The target was the lipoyl-binding domain of the dihydrolipoyllysine-residue succinyltransferase component of the 2-oxoglutarate dehydrogenase complex from Rickettsia felis.

Target sequence: SVKIIVPSLGESVTEATIAKWYKKEGDPVKTDELLLEIETEKVTLEVNAPCDGTIGKISKTDGANVAVGEEIGEIN

Starting antibody Fv, numbered sequentially along each chain: VH: EVQLVESGGGLVQPGGSLRLSCAASGFTILDYAMHWVRQAPGKGLEWVAYINAKQHIRSYADSVKGRFTISADTSKNTAYLQMNSLRAEDTAVYYCARLPFNSPDEGDRDYWGQGTLVTVSS VL: DIQMTQSPSSLSASVGDRVTITCRASQSIDDELAWYQQKPGKAPKLLIYSASTLQSGVPSRFSGSGSGTDFTLTISSLQPEDFATYYCQQYYQIPLTFGQGTKVEIK

Computed backbone of the complex, before any changes:
């Protein structure tokens, strides 16, 4: 499986908030498909699928505070 | 030599769609965030969107969110801006660019294409 | 969003004059401030990044200063080729935002 990770924007951004997931556990996904929106102090980002697969466990849901580098879901 | 060449601009009616292309040479777009910046006739510069293809992230200005989609085809070394539901206020010259934000600290800090004009007129 | 306010909106000056353009951010942007020059019909060209660092190939008559919210671009001795519009731009956070521009006209 491939992990969905909170991306790094540089050393000054260390945390983010999950604004909204656009996929649910069990959903099929294709490379570059929109997965979720996260918000940091510097930017609101769309995070896209790095590969084809099926959404596995979603570890952090809408509204959660997360750290850069934290696993928030997976693609099987 | 780094070059960015935009194409795909033209005249379109409100509510219509256009896809802009930004062909890059002299570097690999996987390695650099790519931006679109627009300038309405006689007006200042407005940032539109960026993509970091390596990190699989994108971001948009509020004025275009939900209507525009930035993407990249790394096999063609080309970035795209799909513009839907176009409005008169989207009329501008559109530039693709590398800018200082979220970019490696090497070489020149900016590169711009020459721009492509999008005119949205009824 | 971070608002960038330039002053003046335009100015006229003679060759050889010292020209000063200011840019104010609505909140601190540390030193993540760029200055661009744009000539009619052309794309912008970066002059200065990190508030005070001169881009390679830019003449030394251009200089920048400031940090936090107040920034200045100075042209120490204006040349005929410096007739252009100048923009400041913060790159501290998205959305990236530009000042409204300062048009420099040669008397």

Nothing was measured; all structures and outcomes here are computed predictions.

## Round 1

Heavy-chain p.Pro104Lys replaced a CDR-H3 proline that had no lasting target contact. Predicted binding was improved, and the variant became the template, the best design so far and the basis for further replacements. Lysine made no lasting contact either, so contacts did not explain the gain.

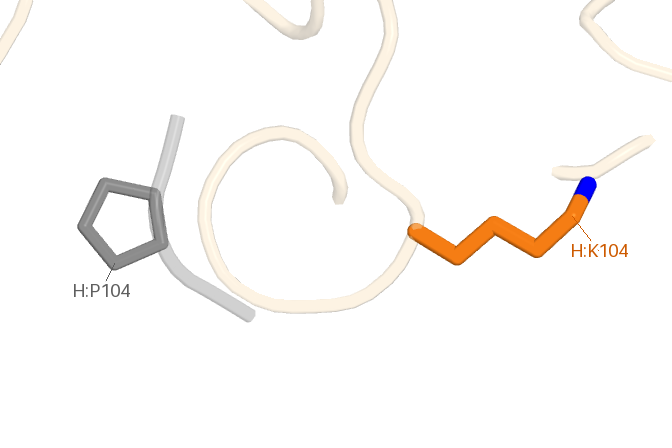
Heavy-chain p.Pro104Lys is overlaid with the old side chain gray and the new orange; target residues, otherwise blue, are too distant to appear. Dashes in these pictures mark polar contacts in a single prediction; the text goes by what most predictions agree on, which may be fewer bonds.

## Round 2

Heavy-chain p.Ile57Met and p.Asn102His came together. Ile57 had rested against target Pro7, Leu45 and Val47, while Asn102 had hydrogen-bonded to target Ser12, Lys42 and the Leu9 backbone. The calculation strongly disfavored the pair, and the template stood. No reliable binding mode emerged, so either replacement could have been responsible.

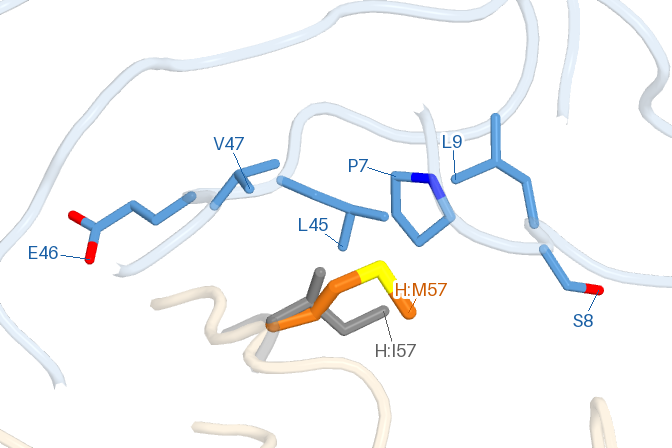
Heavy-chain p.Ile57Met is shown with target Pro7, Leu45 and Val47.

## Round 3

Heavy-chain p.Asn102Tyr changed the same asparagine, alongside heavy-chain p.Ser59Thr at a serine hydrogen-bonded to the target Thr44 backbone. Predicted binding was greatly reduced, and neither was kept. Thr59 retained its bond and reached target Leu45, but Tyr102 merely leaned on target Leu9. Losing the asparagine's hydrogen bonds seemed the likelier cost.

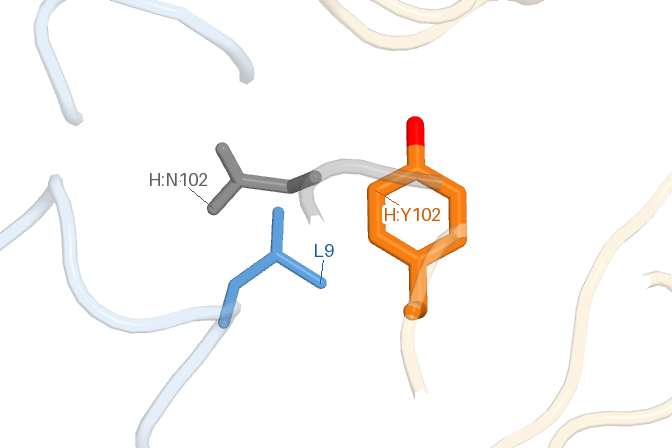
Heavy-chain p.Asn102Tyr is overlaid beside target Leu9.

## Round 4

Heavy-chain p.His56Tyr accompanied light-chain p.Tyr92Asp. His56 had touched target Asn48 and Pro50, pairing backbones with Asn48; Tyr92 had met target Lys42 through packing and a backbone hydrogen bond. The combination was predicted to stabilize the complex and entered the template. Tyr56 kept the histidine's contacts and added target Asp32, while Asp92 formed a salt bridge with Lys42. Charge pairing plausibly helped, although the replacements were not separated.

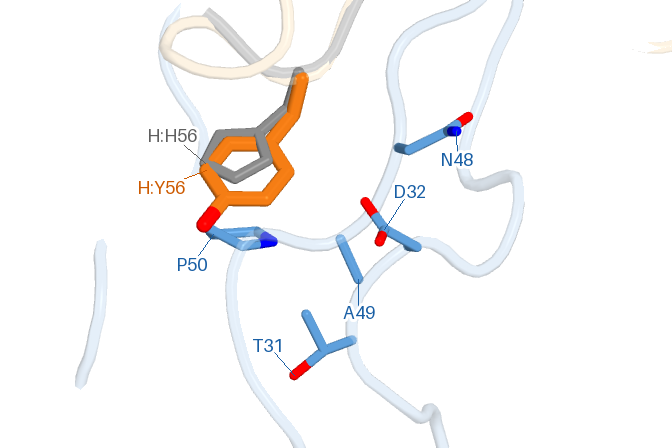
Heavy-chain p.His56Tyr appears with target Asp32, Asn48 and Pro50.

## Round 5

Heavy-chain p.Tyr50Phe removed the hydroxyl from a ring touching target Leu45. Light-chain p.Ile94Val shortened a residue that touched target Val43 and paired backbones with Lys42. The variant was expected to be a weaker binder and was dropped. Both positions kept their contacts, but heavy-chain Tyr56 lost packing against target Asp32, and light-chain Asp92 against Lys42, perhaps reflecting a subtle shift in fit.

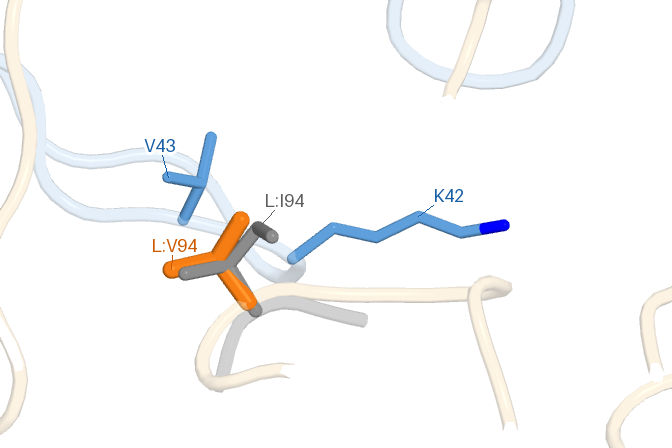
Light-chain p.Ile94Val appears with target Lys42 and Val43.

## Round 6

Heavy-chain p.Ile57Thr and p.Ser59Glu altered CDR-H2 where it met the target's Pro7, Leu45 and Val47 patch and Thr44 backbone. They were predicted to destabilize the complex severely and were discarded. The antibody could not be placed with confidence. Threonine may have been too polar for the patch, or glutamate poorly accommodated near target Glu46.

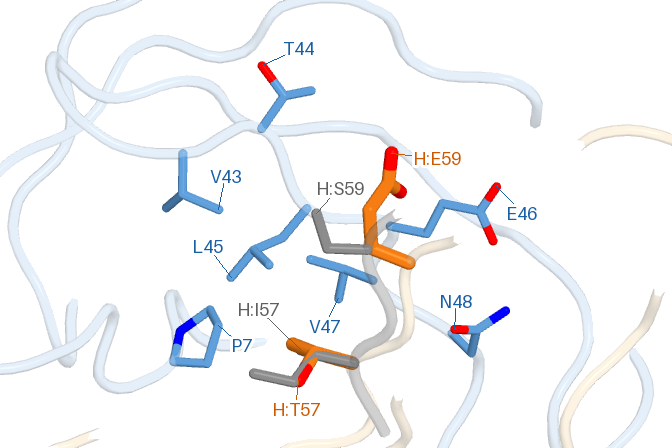
Heavy-chain p.Ile57Thr and p.Ser59Glu appear with target Pro7 and Val43 through Asn48.

## Round 7

Heavy-chain p.Ser103Thr changed a serine without a steady partner, and light-chain p.Gln93Tyr a glutamine lying against target Lys42. Predicted binding was greatly improved, and both joined the template. Tyr93 spanned target Glu41 and Lys42, while Thr103 touched and hydrogen-bonded to target Glu11. Heavy-chain Asn102 gained contact with target Gly10 and backbone pairing with Glu11. The broad aromatic face and a better-seated CDR-H3 may have outweighed packing lost at heavy-chain Tyr50 and Tyr56.

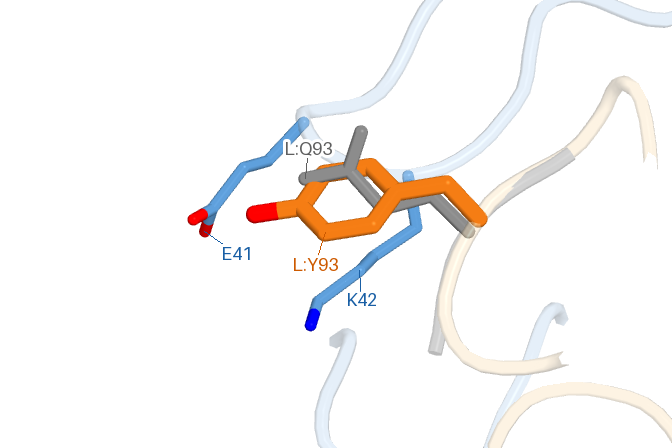
Light-chain p.Gln93Tyr is shown with target Glu41 and Lys42.

## Round 8

Heavy-chain p.Tyr56Phe altered the ring against target Asn48 and Pro50, and heavy-chain p.Asp105Tyr an aspartate that only grazed target Glu11. Strongly disfavored by the calculation, they were set aside. Phe56 preserved its contacts and Tyr105 found no steady partner. Heavy-chain Gln55 lost packing with target Pro7, as did Ile57 and Ser59 with target Leu45, suggesting that one or both replacements loosened CDR-H2.

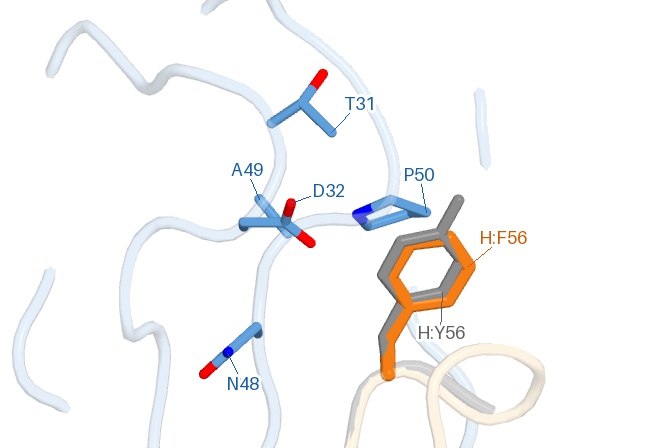
Heavy-chain p.Tyr56Phe appears with target Asp32, Asn48 and Pro50.

## Round 9

Heavy-chain p.Ser59Tyr and p.Asn102Ser replaced the serine beside target Thr44 and Leu45 and the asparagine engaging target Gly10 through Ser12. A much weaker binder was expected, and the template remained. No dependable arrangement was found; tyrosine may have crowded the target strand, or serine fallen short of the loop.

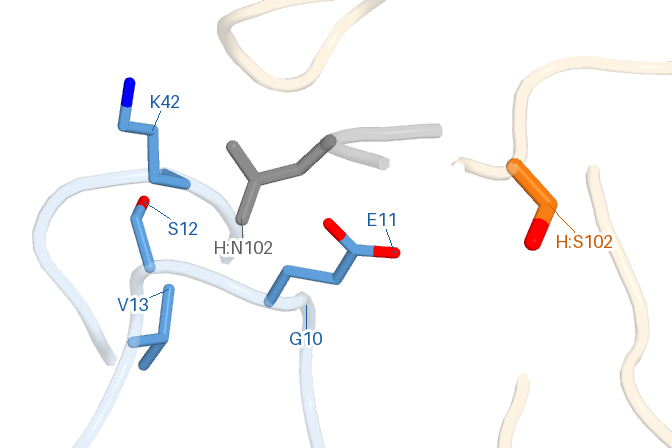
Heavy-chain p.Asn102Ser is laid onto the template's pose beside target Gly10, Glu11 and Ser12.

## Round 10

Heavy-chain p.Ile57Val trimmed the side chain on target Pro7, Leu45 and Val47, while light-chain p.Ile94Leu reshaped the one on target Val43. Predicted binding was essentially unchanged, so the template was retained. Both new residues kept the old contacts, suggesting that these sites tolerated closely related aliphatic groups.

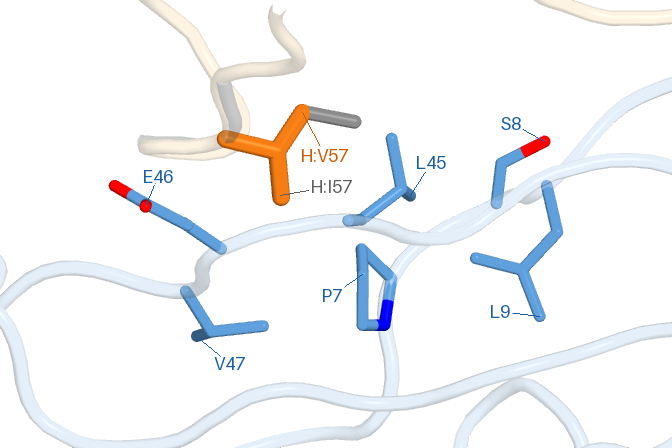
Heavy-chain p.Ile57Val appears with target Pro7, Leu45 and Val47.

## Round 11

Heavy-chain p.Phe101Trp enlarged the ring on target Lys42 and Val43, and heavy-chain p.Asn102Gly removed the side chain bonded to target Glu11 and Ser12. Predicted binding fell sharply, and neither was adopted. Both positions lost steady contact, and heavy-chain Thr103 and Lys104 lost interactions with Glu11. Extra bulk, glycine's flexibility or the missing amide could have unseated CDR-H3.

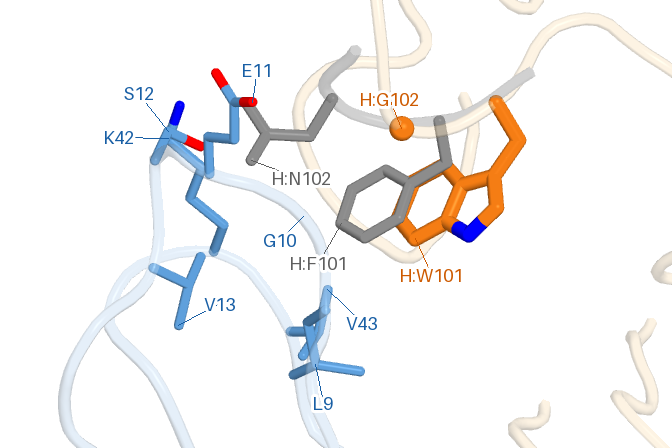
Heavy-chain p.Phe101Trp and p.Asn102Gly appear with target Leu9 through Val13, Lys42 and Val43.

## Round 12

Heavy-chain p.Ile57Val, on the hydrophobic patch, was combined with light-chain p.Asp92Tyr, at the salt bridge to target Lys42. The pair was predicted to destabilize the complex greatly and was rejected. No trustworthy pose resulted. Since valine had been tolerated in round 10, the lost charge pair was the likelier cause, although early designs had docked with Tyr92.

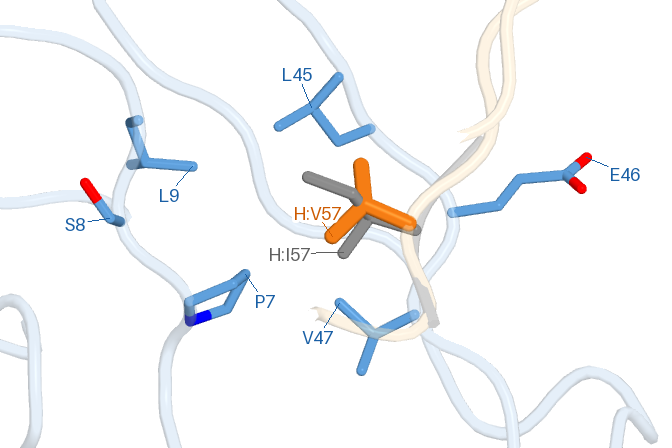
Heavy-chain p.Ile57Val is drawn near target Pro7, Leu45 and Val47.

## Round 13

Heavy-chain p.Lys104Arg changed a residue whose backbone bonded to target Glu11, and light-chain p.Ile94His one contacting target Lys42 and Val43. The calculation disfavored them, leaving the template in place. His94 kept those contacts, but Arg104 had no steady partner, and CDR-H2 lost interactions with target Ser8 and Leu45. Either replacement might have shifted the antibody's seating.

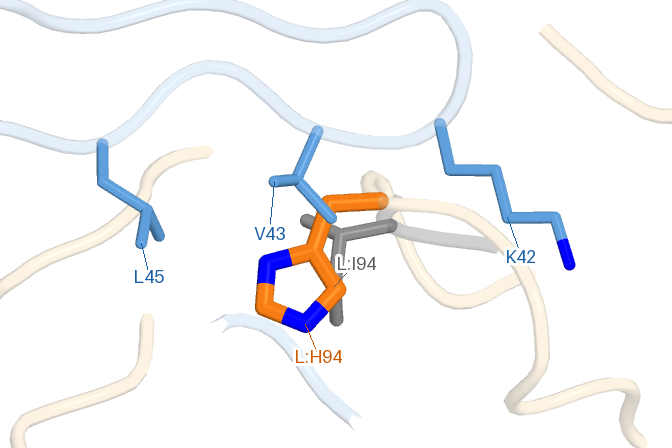
Light-chain p.Ile94His appears with target Lys42, Val43 and Leu45.

## Round 14

Heavy-chain p.Ile57Val returned to the hydrophobic patch, together with light-chain p.Gln55Arg at a CDR-L2 position lacking steady target contact. Predicted binding stayed about level, and neither was carried forward. Val57 again covered the patch and Arg55 remained unengaged, which probably explained the indifference.

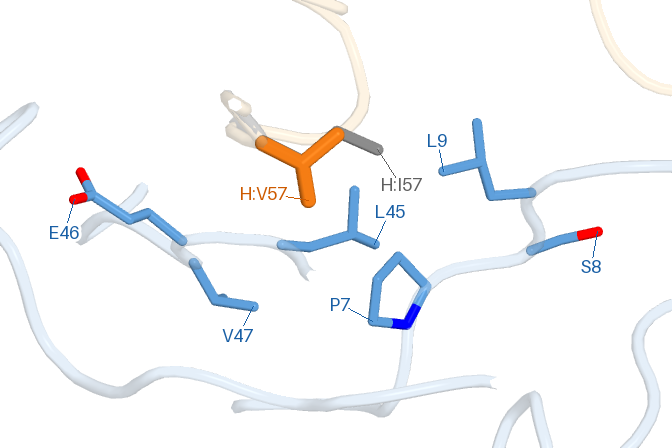
Heavy-chain p.Ile57Val is shown beside target Pro7, Leu45 and Val47.

## Round 15

Heavy-chain p.Ser59Met and p.Asn102Thr replaced hydrogen-bonding partners of target Thr44 and of target Glu11 and Ser12, respectively. The variant was expected to be a far weaker binder and was not kept. Its placement was uncertain; methionine's length or threonine's lack of an amide may have spoiled the polar fit.

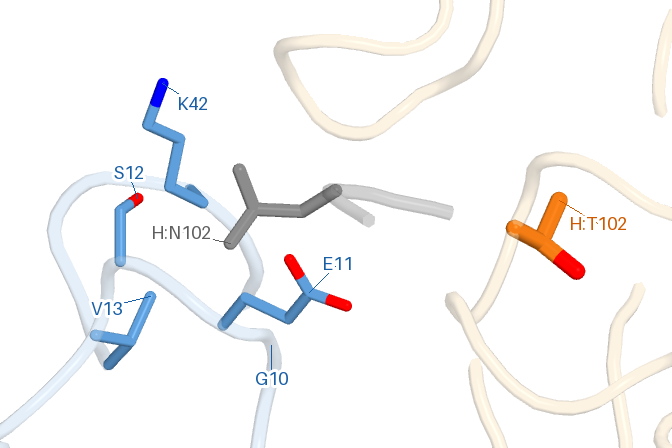
Heavy-chain p.Asn102Thr is laid onto the template's pose beside target Gly10, Glu11 and Ser12.

## Round 16

Heavy-chain p.Thr103Ser removed a methyl group beside target Glu11, while light-chain p.Ile94Leu again varied the contact with target Val43. The calculation showed no real preference, and the template stood. Leu94 kept its contacts; Ser103 retained the hydrogen bond but lost the packing. The methyl thus seemed dispensable, hinting that light-chain Tyr93 had supplied much of the gain in round 7.

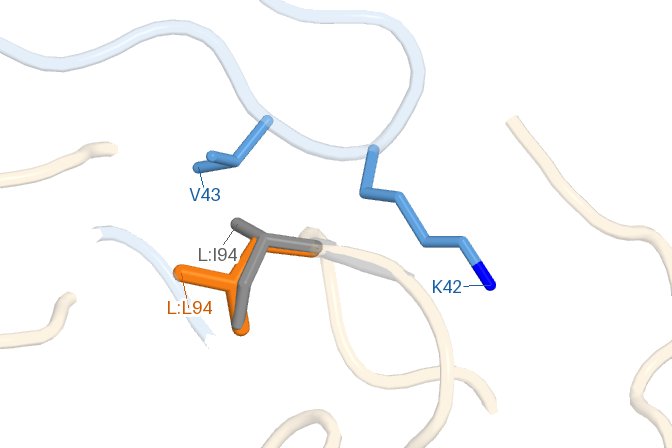
Light-chain p.Ile94Leu appears with target Lys42 and Val43.

## Round 17

Heavy-chain p.Ile57Gln and p.Asn102Tyr changed the residues on the target's hydrophobic patch and its Gly10 to Ser12 loop. Predicted binding was greatly reduced, and both were discarded. Gln57 bonded to the target Ser8 backbone but lost Val47, while Tyr102 only brushed the target. Heavy-chain Phe101 lost its packing, and light-chain Glu32 lay near the like-charged target Glu11. Poorer hydrophobic cover and a displaced CDR-H3 were both plausible causes.

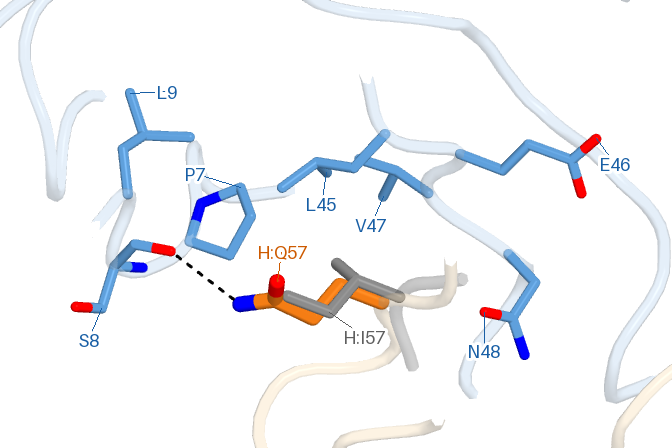
Heavy-chain p.Ile57Gln appears with target Pro7, Ser8, Leu45 and Val47.

## The resulting design

The best design was the round 7 template, expected to be a far stronger binder than the starting antibody. It carried heavy-chain p.His56Tyr, p.Ser103Thr and p.Pro104Lys with light-chain p.Tyr92Asp and p.Gln93Tyr.

Final sequence: VH: EVQLVESGGGLVQPGGSLRLSCAASGFTILDYAMHWVRQAPGKGLEWVAYINAKQYIRSYADSVKGRFTISADTSKNTAYLQMNSLRAEDTAVYYCARLPFNTKDEGDRDYWGQGTLVTVSS VL: DIQMTQSPSSLSASVGDRVTITCRASQSIDDELAWYQQKPGKAPKLLIYSASTLQSGVPSRFSGSGSGTDFTLTISSLQPEDFATYYCQQYDYIPLTFGQGTKVEIK

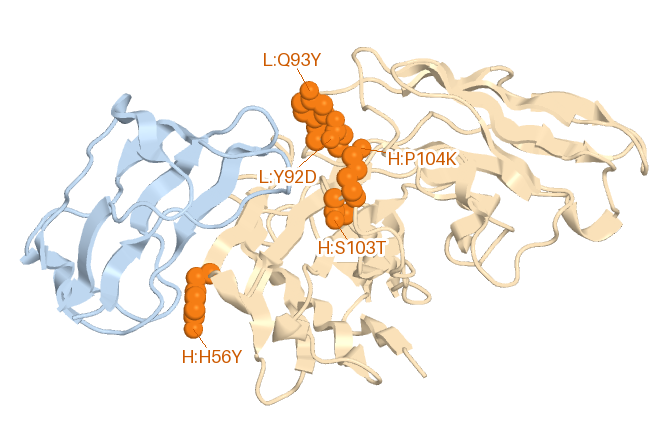
The whole complex shows the target in pale blue, the antibody in pale orange and the replaced side chains as orange spheres.

## What the predictions favored

Along the target's Thr44 to Asn48 strand, the predictions favored backbone pairing through heavy-chain Tyr56 and Arg58, a branched aliphatic isoleucine or valine at 57, and a small serine at 59. At the target's Gly10 to Ser12 loop, they favored heavy-chain Asn102, followed by a small hydroxyl residue at 103 and lysine at 104. Around target Lys42 and Val43, they favored an acid at light-chain 92, aromatic rings at light-chain 93 and heavy-chain 101, and isoleucine or leucine at light-chain 94.

The changes to avoid were polar or longer side chains at heavy-chain 57, larger ones at 59 or 101, any replacement of Asn102, and loss of light-chain Asp92. Each was tested only alongside another replacement, so these cautions remained inferences.